A lysine stood on one strand of the binding site, offering a positive charge on a face that also carried isoleucine, valine and methionine side chains. The target was the ubiquitin-like domain of the UV excision repair protein rhp23 from Schizosaccharomyces pombe, and the binder was an antibody Fv. All structures and binding effects here were computed, and none was tested experimentally.

Target: MNLTFKNLQQQKFVISDVSADTKISELKEKIQTQQNYEVERQKLIYSGRILADDKTVGEYNIKEQDFIVCMVSRPKT

Starting design: VH: QVQLVQSGAEVKKPGASVKVSCKASGYTSTYIVIHWVRQAPGQGLEWMGWITLHNGDTNYAQKVQGRVTMTADTSTSTAYMDLRSLRSDDTAVYYCARAGDDLILNVWGQGTTVTVSS VL: DIVMTQTPLSLSVTPGQPASISCKSSQSLDKSTPFTELYWYLQKPGQPPQLLIYEADDRDSGVPDRFSGSGSGTDFTLKISRVEAEDVGIYYCMQYTESLATFGQGTKVEIK

The two are predicted to dock like this:
């Protein structure tokens, strides 16, 4: 399935070929590859929940028509 | 500017139910998450749960699980908290509070006093 | 549930002096993400809570720089470098991990 993301600047992007058993950590790697957002700076939010790295897309019941909020935190020093 | 306006004070008897409303305005978030937090007289804050206005998804604190129902009307941007089987220790000020897309809980309603007395 | 324990429960502070409040969680708040969902609120008398600090150490907009948060894992601290009369109230820490929130029991700060 294709998952649509939205950043805090209201810009959208899509990650394609995501399955229900895709881990959130794997999803973050795909985002890093496509958007150049560092994995450890990505906070993914769906329906009031911060998505944990060790969970899967299916565990959060993410619907293809919904948006996932992708926040990129400030760089850590 | 984001504002949360809650319904007025309620006086109830034990065993009754109460439904408190929380109307949100002035937001631009993709998701609005409304948290419900209560405070008994002279006591600390107790989280009760949250509801998303987007799709009505909920998550409840274990202490109130089974007695609380949170609902939302997305057309009016209003969240509701319905607490059933009221007891005297449910006497509290009930707050709604909003988290936007960043989940930062930074806007609070004025509070709704619910008094449960026999 | 993650239990948040605040110490002290009450502080009496001379104006202009520092204050420090500890908040300890029953579990690490850093386990599932690199983010620390630890918040500090002030509830002034007769008012709803207001946010001071999010993500353990970030001040909310408009919060004076005399307030600072620190800590990680299970141990967190809120400091007020110079307590002012307007800082009177009850301070709460809150965690929001696994989409569940819990508050500390509160620390009352008053001027002596």
């Amino acid at each position: 399935m294709n998952l649509t993301f939205k950043n805090l600047q209201q810009q959208k992007f899509v990650i394609s070929d995501v399955s229900a058993d895709t881990k959130i950590s794997e999803l973050k790697e795909k985002i890093q590859t496509q958007q150049n957002y560092e994995v450890e700076r990505q906070k993914l939010i769906y329906s009031g929940r911060i998505l944990a790295d060790d969970k899967t897309v299916g565990e959060y019941n993410i619907k293809e028509q919904d948006f996932i909020v992708c926040m990129v935190s400030r760089p850590k020093t | 500017q984001v504002q949360l306006v809650q319904s007025g004070a309620e006086v109830k008897k034990p065993g009754a139910s109460v439904k408190v409303s929380c109307k949100a305005s002035g937001y631009t978030s993709t998701y609005i998450v409304i948290h419900w937090v209560r405070q008994a007289p002279g006591q600390g804050l107790e989280w009760m749960g949250w509801i998303t206005l987007h799709n009505g998804d909920t998550n409840y604190a274990q202490k109130v699980q089974g007695r609380v129902t949170m609902t939302a009307d997305t057309s009016t941007s209003t969240a509701y908290m319905d607490l059933r089987s009221l007891r005297s220790d449910d006497t509290a000020v009930y707050y709604c509070a909003r988290a936007g897309d960043d989940l930062i809980l930074n806007v609070w309603g004025q509070g709704t006093t619910v008094t449960v007395s026999s | 549930d993650i239990v948040m324990t605040q110490t002290p429960l009450s502080l009496s502070v001379t104006p202009g002096q520092p204050a420090s409040i500890s908040c300890k969680s029953s579990q690490s708040l850093d386990k599932s993400t690199p983010f620390t969902e630890l918040y500090w609120y002030l509830q002034k008398p007769g008012q709803p809570p207001q946010l001071l600090i999010y993500e353990a150490d970030d001040r909310d907009s408009g919060v004076p720089d005399r307030f600072s948060g620190s800590g990680s894992g299970t141990d967190f601290t809120l400091k007020i470098s110079r307590v002012e009369a307007e800082d009177v109230g009850i301070y709460y820490c809150m965690q929001y991990t696994e989409s569940l929130a819990t508050f500390g029991q509160g620390t009352k700060v008053e001027i002596k």

Binder residues are marked heavy or light and numbered sequentially along each chain; unmarked residues are the target's. Initially, the lysine, K43, formed salt bridges with light E37 and light E55. Heavy W50, heavy L103 and light Y96 gathered around the loop from S47 to I50, while heavy Y31, heavy D101 and heavy D102 covered F67, V69 and M71.

## Heavy I32→D

The first replacement was heavy I32→D, and predicted binding improved, so it was carried forward. Neither side chain at this CDR-H1 position touched the target consistently. Elsewhere, heavy D102 reached L8 and heavy L103 reached R49, while heavy T30 lost its hydrogen bond to K6 and heavy Y31 left V69. The benefit was presumably indirect.

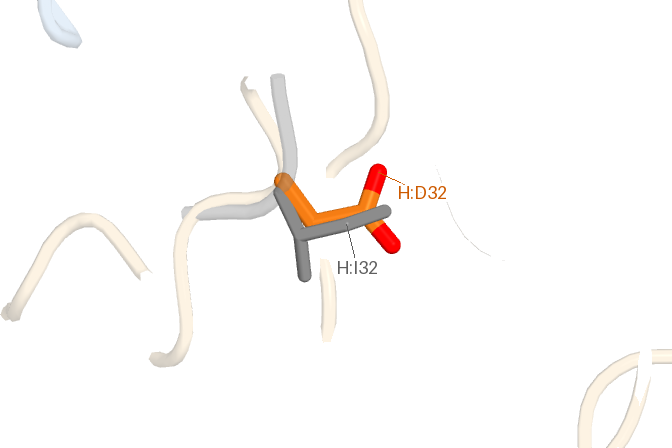
Heavy I32→D, with the old side chain gray and the new one orange; target residues, blue in the close-ups, were too distant to draw here. Throughout, dashed lines are the polar contacts of just the one model drawn; some don't hold up in repeat predictions, and the text doesn't count them.

## Light E37→F

For light E37→F, computed affinity declined. In CDR-L1, the phenylalanine lay against K43 and I50 but could not keep the glutamate's salt bridge to K43. Nonpolar contact apparently did not repay the lost charge pairing.

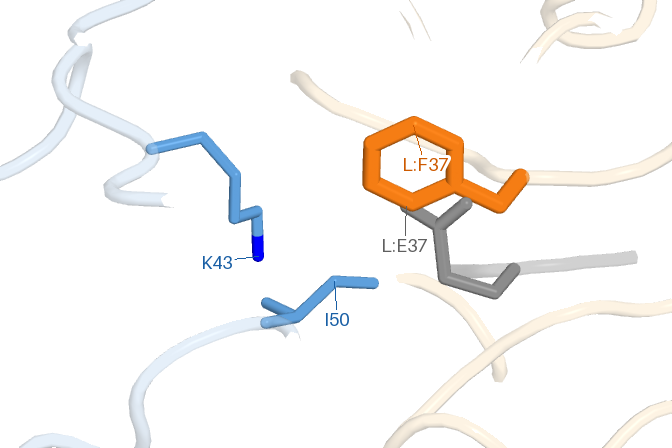
Light E37→F beside K43 and I50.

## Light S32→G

With light S32→G, the prediction was about level with the best design so far, and serine stayed. This CDR-L1 residue only grazed A52 and D53, and glycine similarly grazed K28 and D53, so little seemed to be at stake.

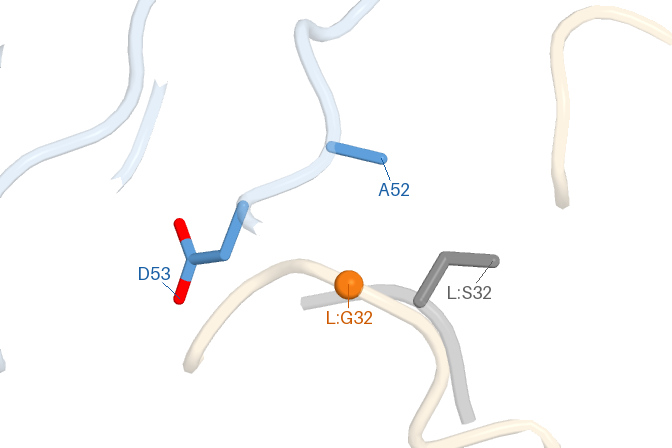
Light S32→G near A52 and D53.

## Heavy Y31→K

The heavy Y31→K mutant was expected to bind about as strongly and was not retained. In CDR-H1, lysine preserved the tyrosine's contact with F67 and the hydrogen bond to its backbone, and added a salt bridge to D66. The cost of drawing charges away from water may have offset that addition.

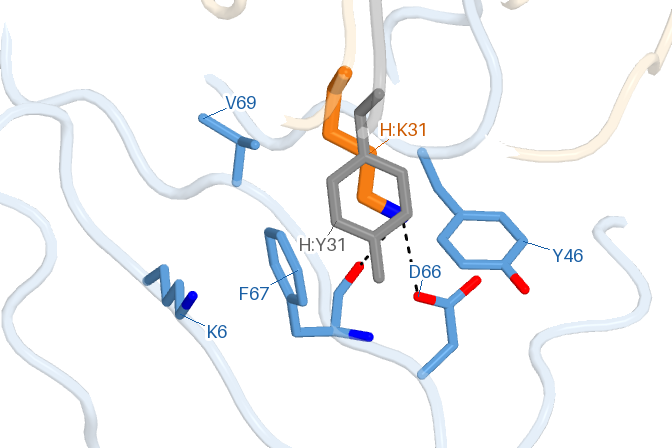
Heavy Y31→K among K6, D66, F67 and V69.

## Light E37→Y and light Y96→S

Light E37→Y and light Y96→S were made together, and predicted binding fell sharply. The new tyrosine touched I50 but lacked the K43 salt bridge, while serine in CDR-L3 lost the hydrogen bond to the G48 backbone. Both losses plausibly mattered, although the serine was never tried alone.

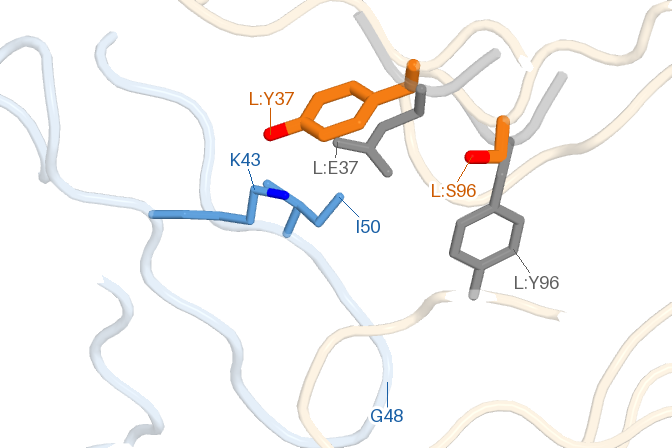
Light E37→Y and light Y96→S with K43, G48 and I50.

## Heavy V33→T and heavy D101→H

For heavy V33→T with heavy D101→H, modelled affinity dropped. Threonine, like valine, merely brushed G48. Histidine in CDR-H3 stayed against V69 but gave up a salt bridge that the aspartate made with K6 in the best design so far. That loss was the likelier cause, though the pairing left it unproven.

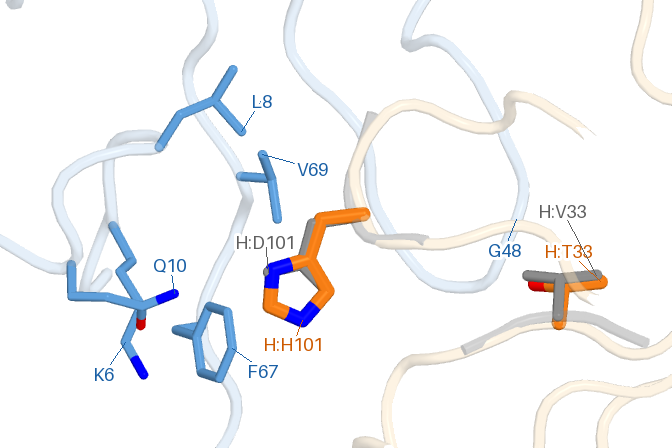
Heavy V33→T and heavy D101→H with K6, G48 and V69.

## Heavy N59→Q and light S32→P

With heavy N59→Q and light S32→P, the binding prediction hardly moved, and neither was kept. The longer glutamine in CDR-H2 turned a glancing contact with R49 into a hydrogen bond, and proline settled against A52. These closer contacts brought no evident benefit.

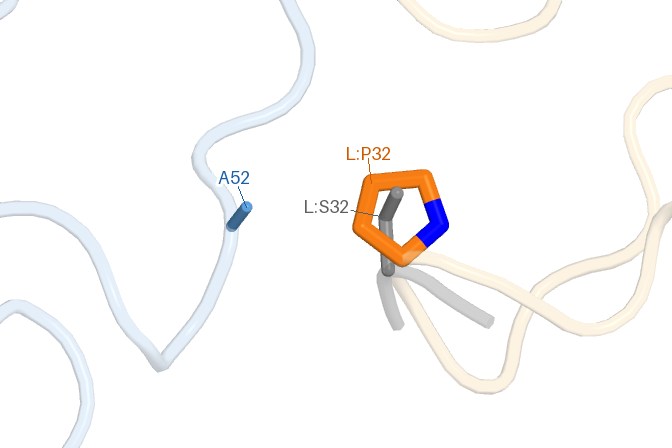
Light S32→P beside A52.

## Light E37→L

The light E37→L mutant was predicted to bind less strongly. Leucine maintained contact with I50 but offered K43 no charged partner. Phenylalanine, tyrosine and leucine had now all kept I50 while losing the salt bridge, suggesting that charge was what this position needed.

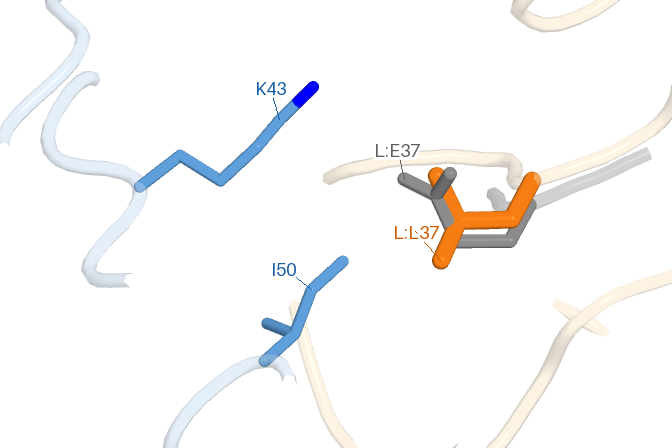
Light E37→L beside K43 and I50.

## Heavy Y31→L

The next replacement, heavy Y31→L, left computed binding about the same, so tyrosine remained. Leucine exchanged the F67 interactions for contact with K6, and heavy D101 gained a hydrogen bond to Q10. Together with the lysine mutant, this suggested a tolerant position.

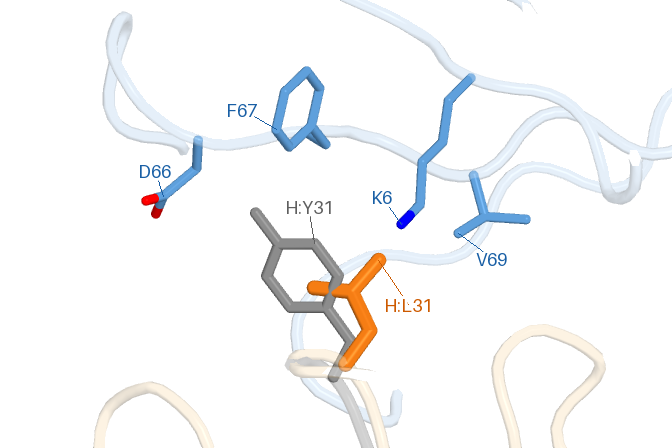
Heavy Y31→L among K6, D66, F67 and V69.

## Heavy L103→E

For heavy L103→E, predicted affinity decreased. This CDR-H3 leucine had rested against I45, G48, R49 and I50, whereas glutamate kept only I45 and G48. A carboxylate was probably a poor match for a patch lined by isoleucines.

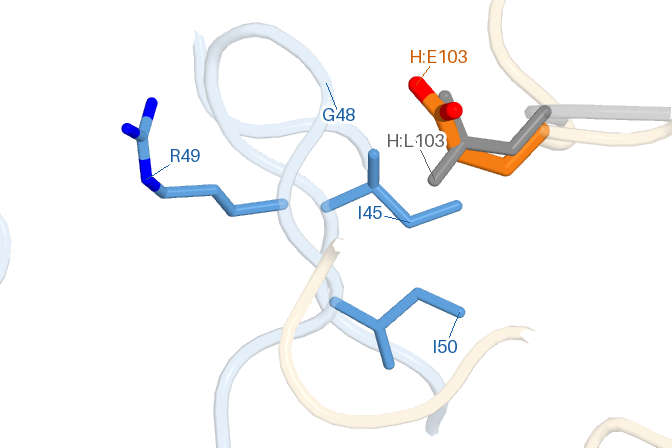
Heavy L103→E against I45, G48, R49 and I50.

## Light E98→G and light L100→S

With light E98→G and light L100→S, modelled binding surpassed the best design so far, and both were adopted. Neither original CDR-L3 residue had made lasting contact, nor did the new serine. Glycine, however, formed a backbone-to-backbone hydrogen bond with I50, perhaps because it could adopt angles that other residues resist. Light S32 also met A52 and bonded to D53 through their backbones.

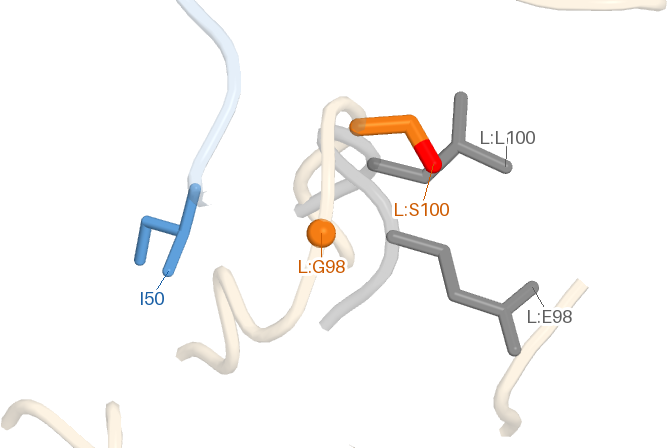
Light E98→G and light L100→S near I50.

## Light G98→L

The light G98→L mutant was expected to bind more weakly, so glycine stayed. The I50 hydrogen bond vanished, as did the hold of light S32 on A52 and D53. Since both glutamate and leucine lacked the I50 bond, glycine's small size or flexibility probably enabled it.

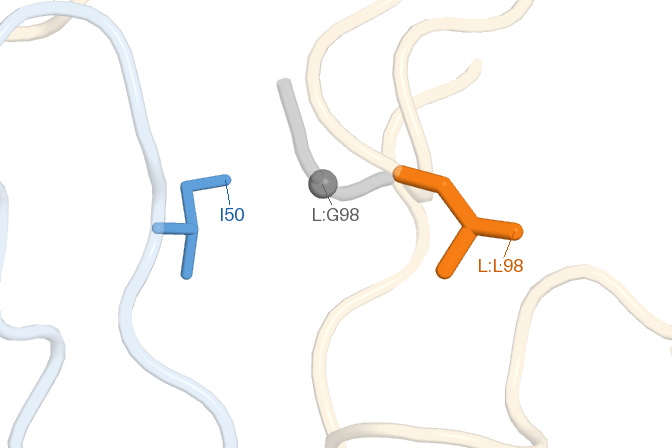
Light G98→L near I50.

## Heavy W50→D

Heavy W50→D was introduced in CDR-H2, and predicted binding declined steeply. Tryptophan had covered G48 and R49, while aspartate found no stable contact. Light G98 also lost its bond to I50, and light S99 left R49. Because glycine leaves its backbone exposed, the broad ring likely suited G48 and steadied the neighbouring contacts.

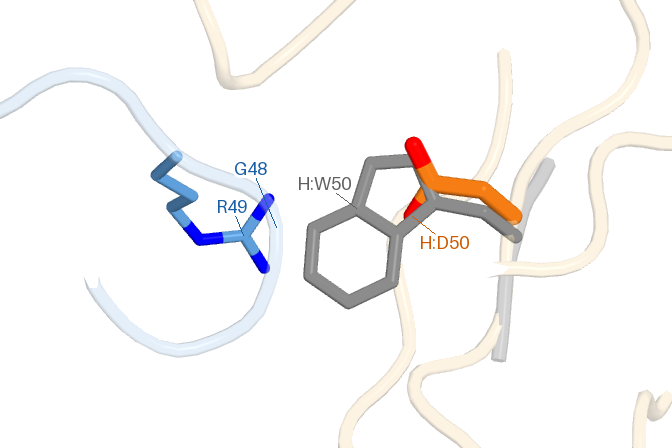
Heavy W50→D beside G48 and R49.

## Light S32→G and light P34→T

For light S32→G with light P34→T, computed affinity rose, and both were carried forward. Where proline had simply touched E40, threonine made a backbone-to-backbone hydrogen bond with it and also hydrogen-bonded to S73. Glycine gave up A52 and D53, and light F35 moved from R41 onto M71 and V72.

Threonine's backbone NH and hydroxyl, both absent from proline, offered a plausible explanation. Still, the glycine had been neutral only in an earlier design and could have contributed here.

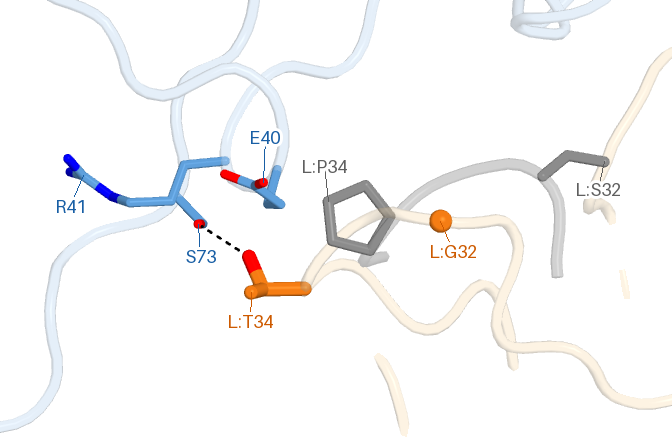
Light S32→G and light P34→T with E40, R41 and S73, the old binder laid onto the new pose.

## Heavy A99→I and heavy L103→V

With heavy A99→I and heavy L103→V, predicted binding matched the best design so far, and neither was adopted. Within CDR-H3, isoleucine reached M71, which alanine had not, while the shorter valine lost I45, G48 and I50. The binder shifted, bringing heavy T30 to K6 and N7 and heavy Y31 to I45, but parting heavy D101 from K6 and Q10. Gains and losses apparently cancelled.

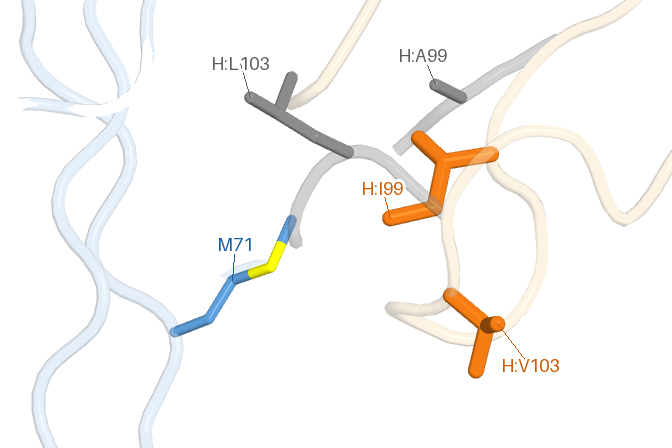
Heavy A99→I and heavy L103→V with M71, the old binder laid onto the new pose.

## Heavy D101→F and light K31→E

The mutant carrying heavy D101→F and light K31→E was predicted to bind less tightly. Phenylalanine lay against F67 and V69 but sacrificed the K6 salt bridge and Q10 hydrogen bond. Light position 31 had no persistent contact either way, so the lost aspartate was the stronger suspect, although the charge reversal could have acted at a distance.

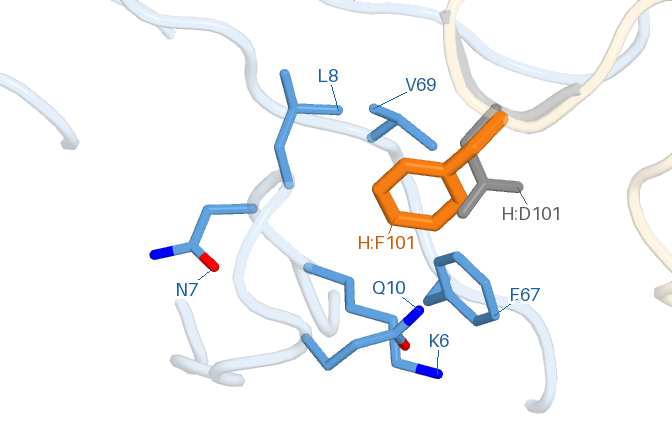
Heavy D101→F among K6, Q10, F67 and V69.

## Heavy D101→V and heavy D102→M

Heavy D101→V and heavy D102→M were combined, and modelled binding weakened. Valine kept V69 but lost K6 and Q10, while methionine touched L8 and M71 just as aspartate had. Every mutant that removed heavy D101 had fared worse, pointing to its polar interactions, though each carried a second replacement.

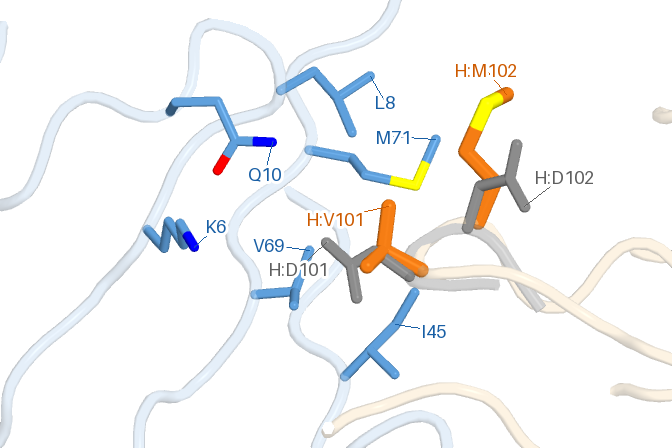
Heavy D101→V and heavy D102→M with K6, L8, Q10, V69 and M71.

## What the predictions favored

The best design overall combined heavy I32→D with light S32→G, light P34→T, light E98→G and light L100→S. It was predicted to bind far better than the start, with a confidently modelled interface.

Final design: VH: QVQLVQSGAEVKKPGASVKVSCKASGYTSTYDVIHWVRQAPGQGLEWMGWITLHNGDTNYAQKVQGRVTMTADTSTSTAYMDLRSLRSDDTAVYYCARAGDDLILNVWGQGTTVTVSS VL: DIVMTQTPLSLSVTPGQPASISCKSSQSLDKGTTFTELYWYLQKPGQPPQLLIYEADDRDSGVPDRFSGSGSGTDFTLKISRVEAEDVGIYYCMQYTGSSATFGQGTKVEIK

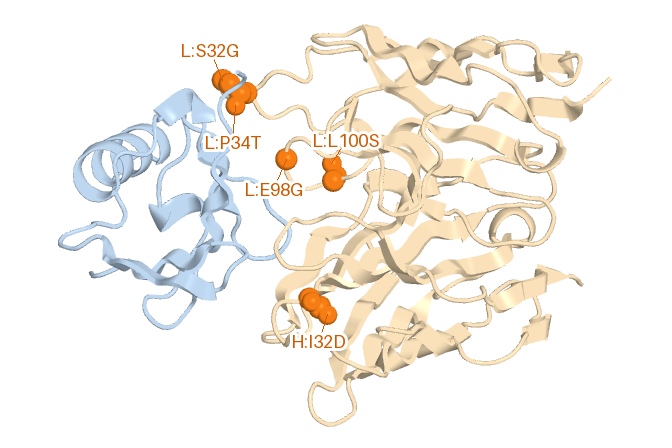
The final complex, with the target pale blue, the binder pale orange and side chains that differ from the start as orange spheres.

The predictions favored acids facing the target's lysines: light E37 and light E55 at K43, and heavy D101 at K6. Around G48 they favored a broad aromatic ring at heavy 50 and a nonpolar side chain such as leucine at heavy 103, with hydrogen bonds from light Y96 to G48 and heavy D57 to S47. Light E55 and heavy D57 were never varied, so their roles rested on contacts alone.

Loops able to bond with the target's backbone also fared well, with glycine at light 98 meeting I50 and threonine at light 34, alongside glycine at light 32, meeting E40. Aspartate at heavy 32 seemed to help indirectly, while heavy 31 tolerated variety. The predictions argued against trading the salt-bridging acids for uncharged bulk, putting acids at heavy 50 or heavy 103, or restoring a large side chain at light 98.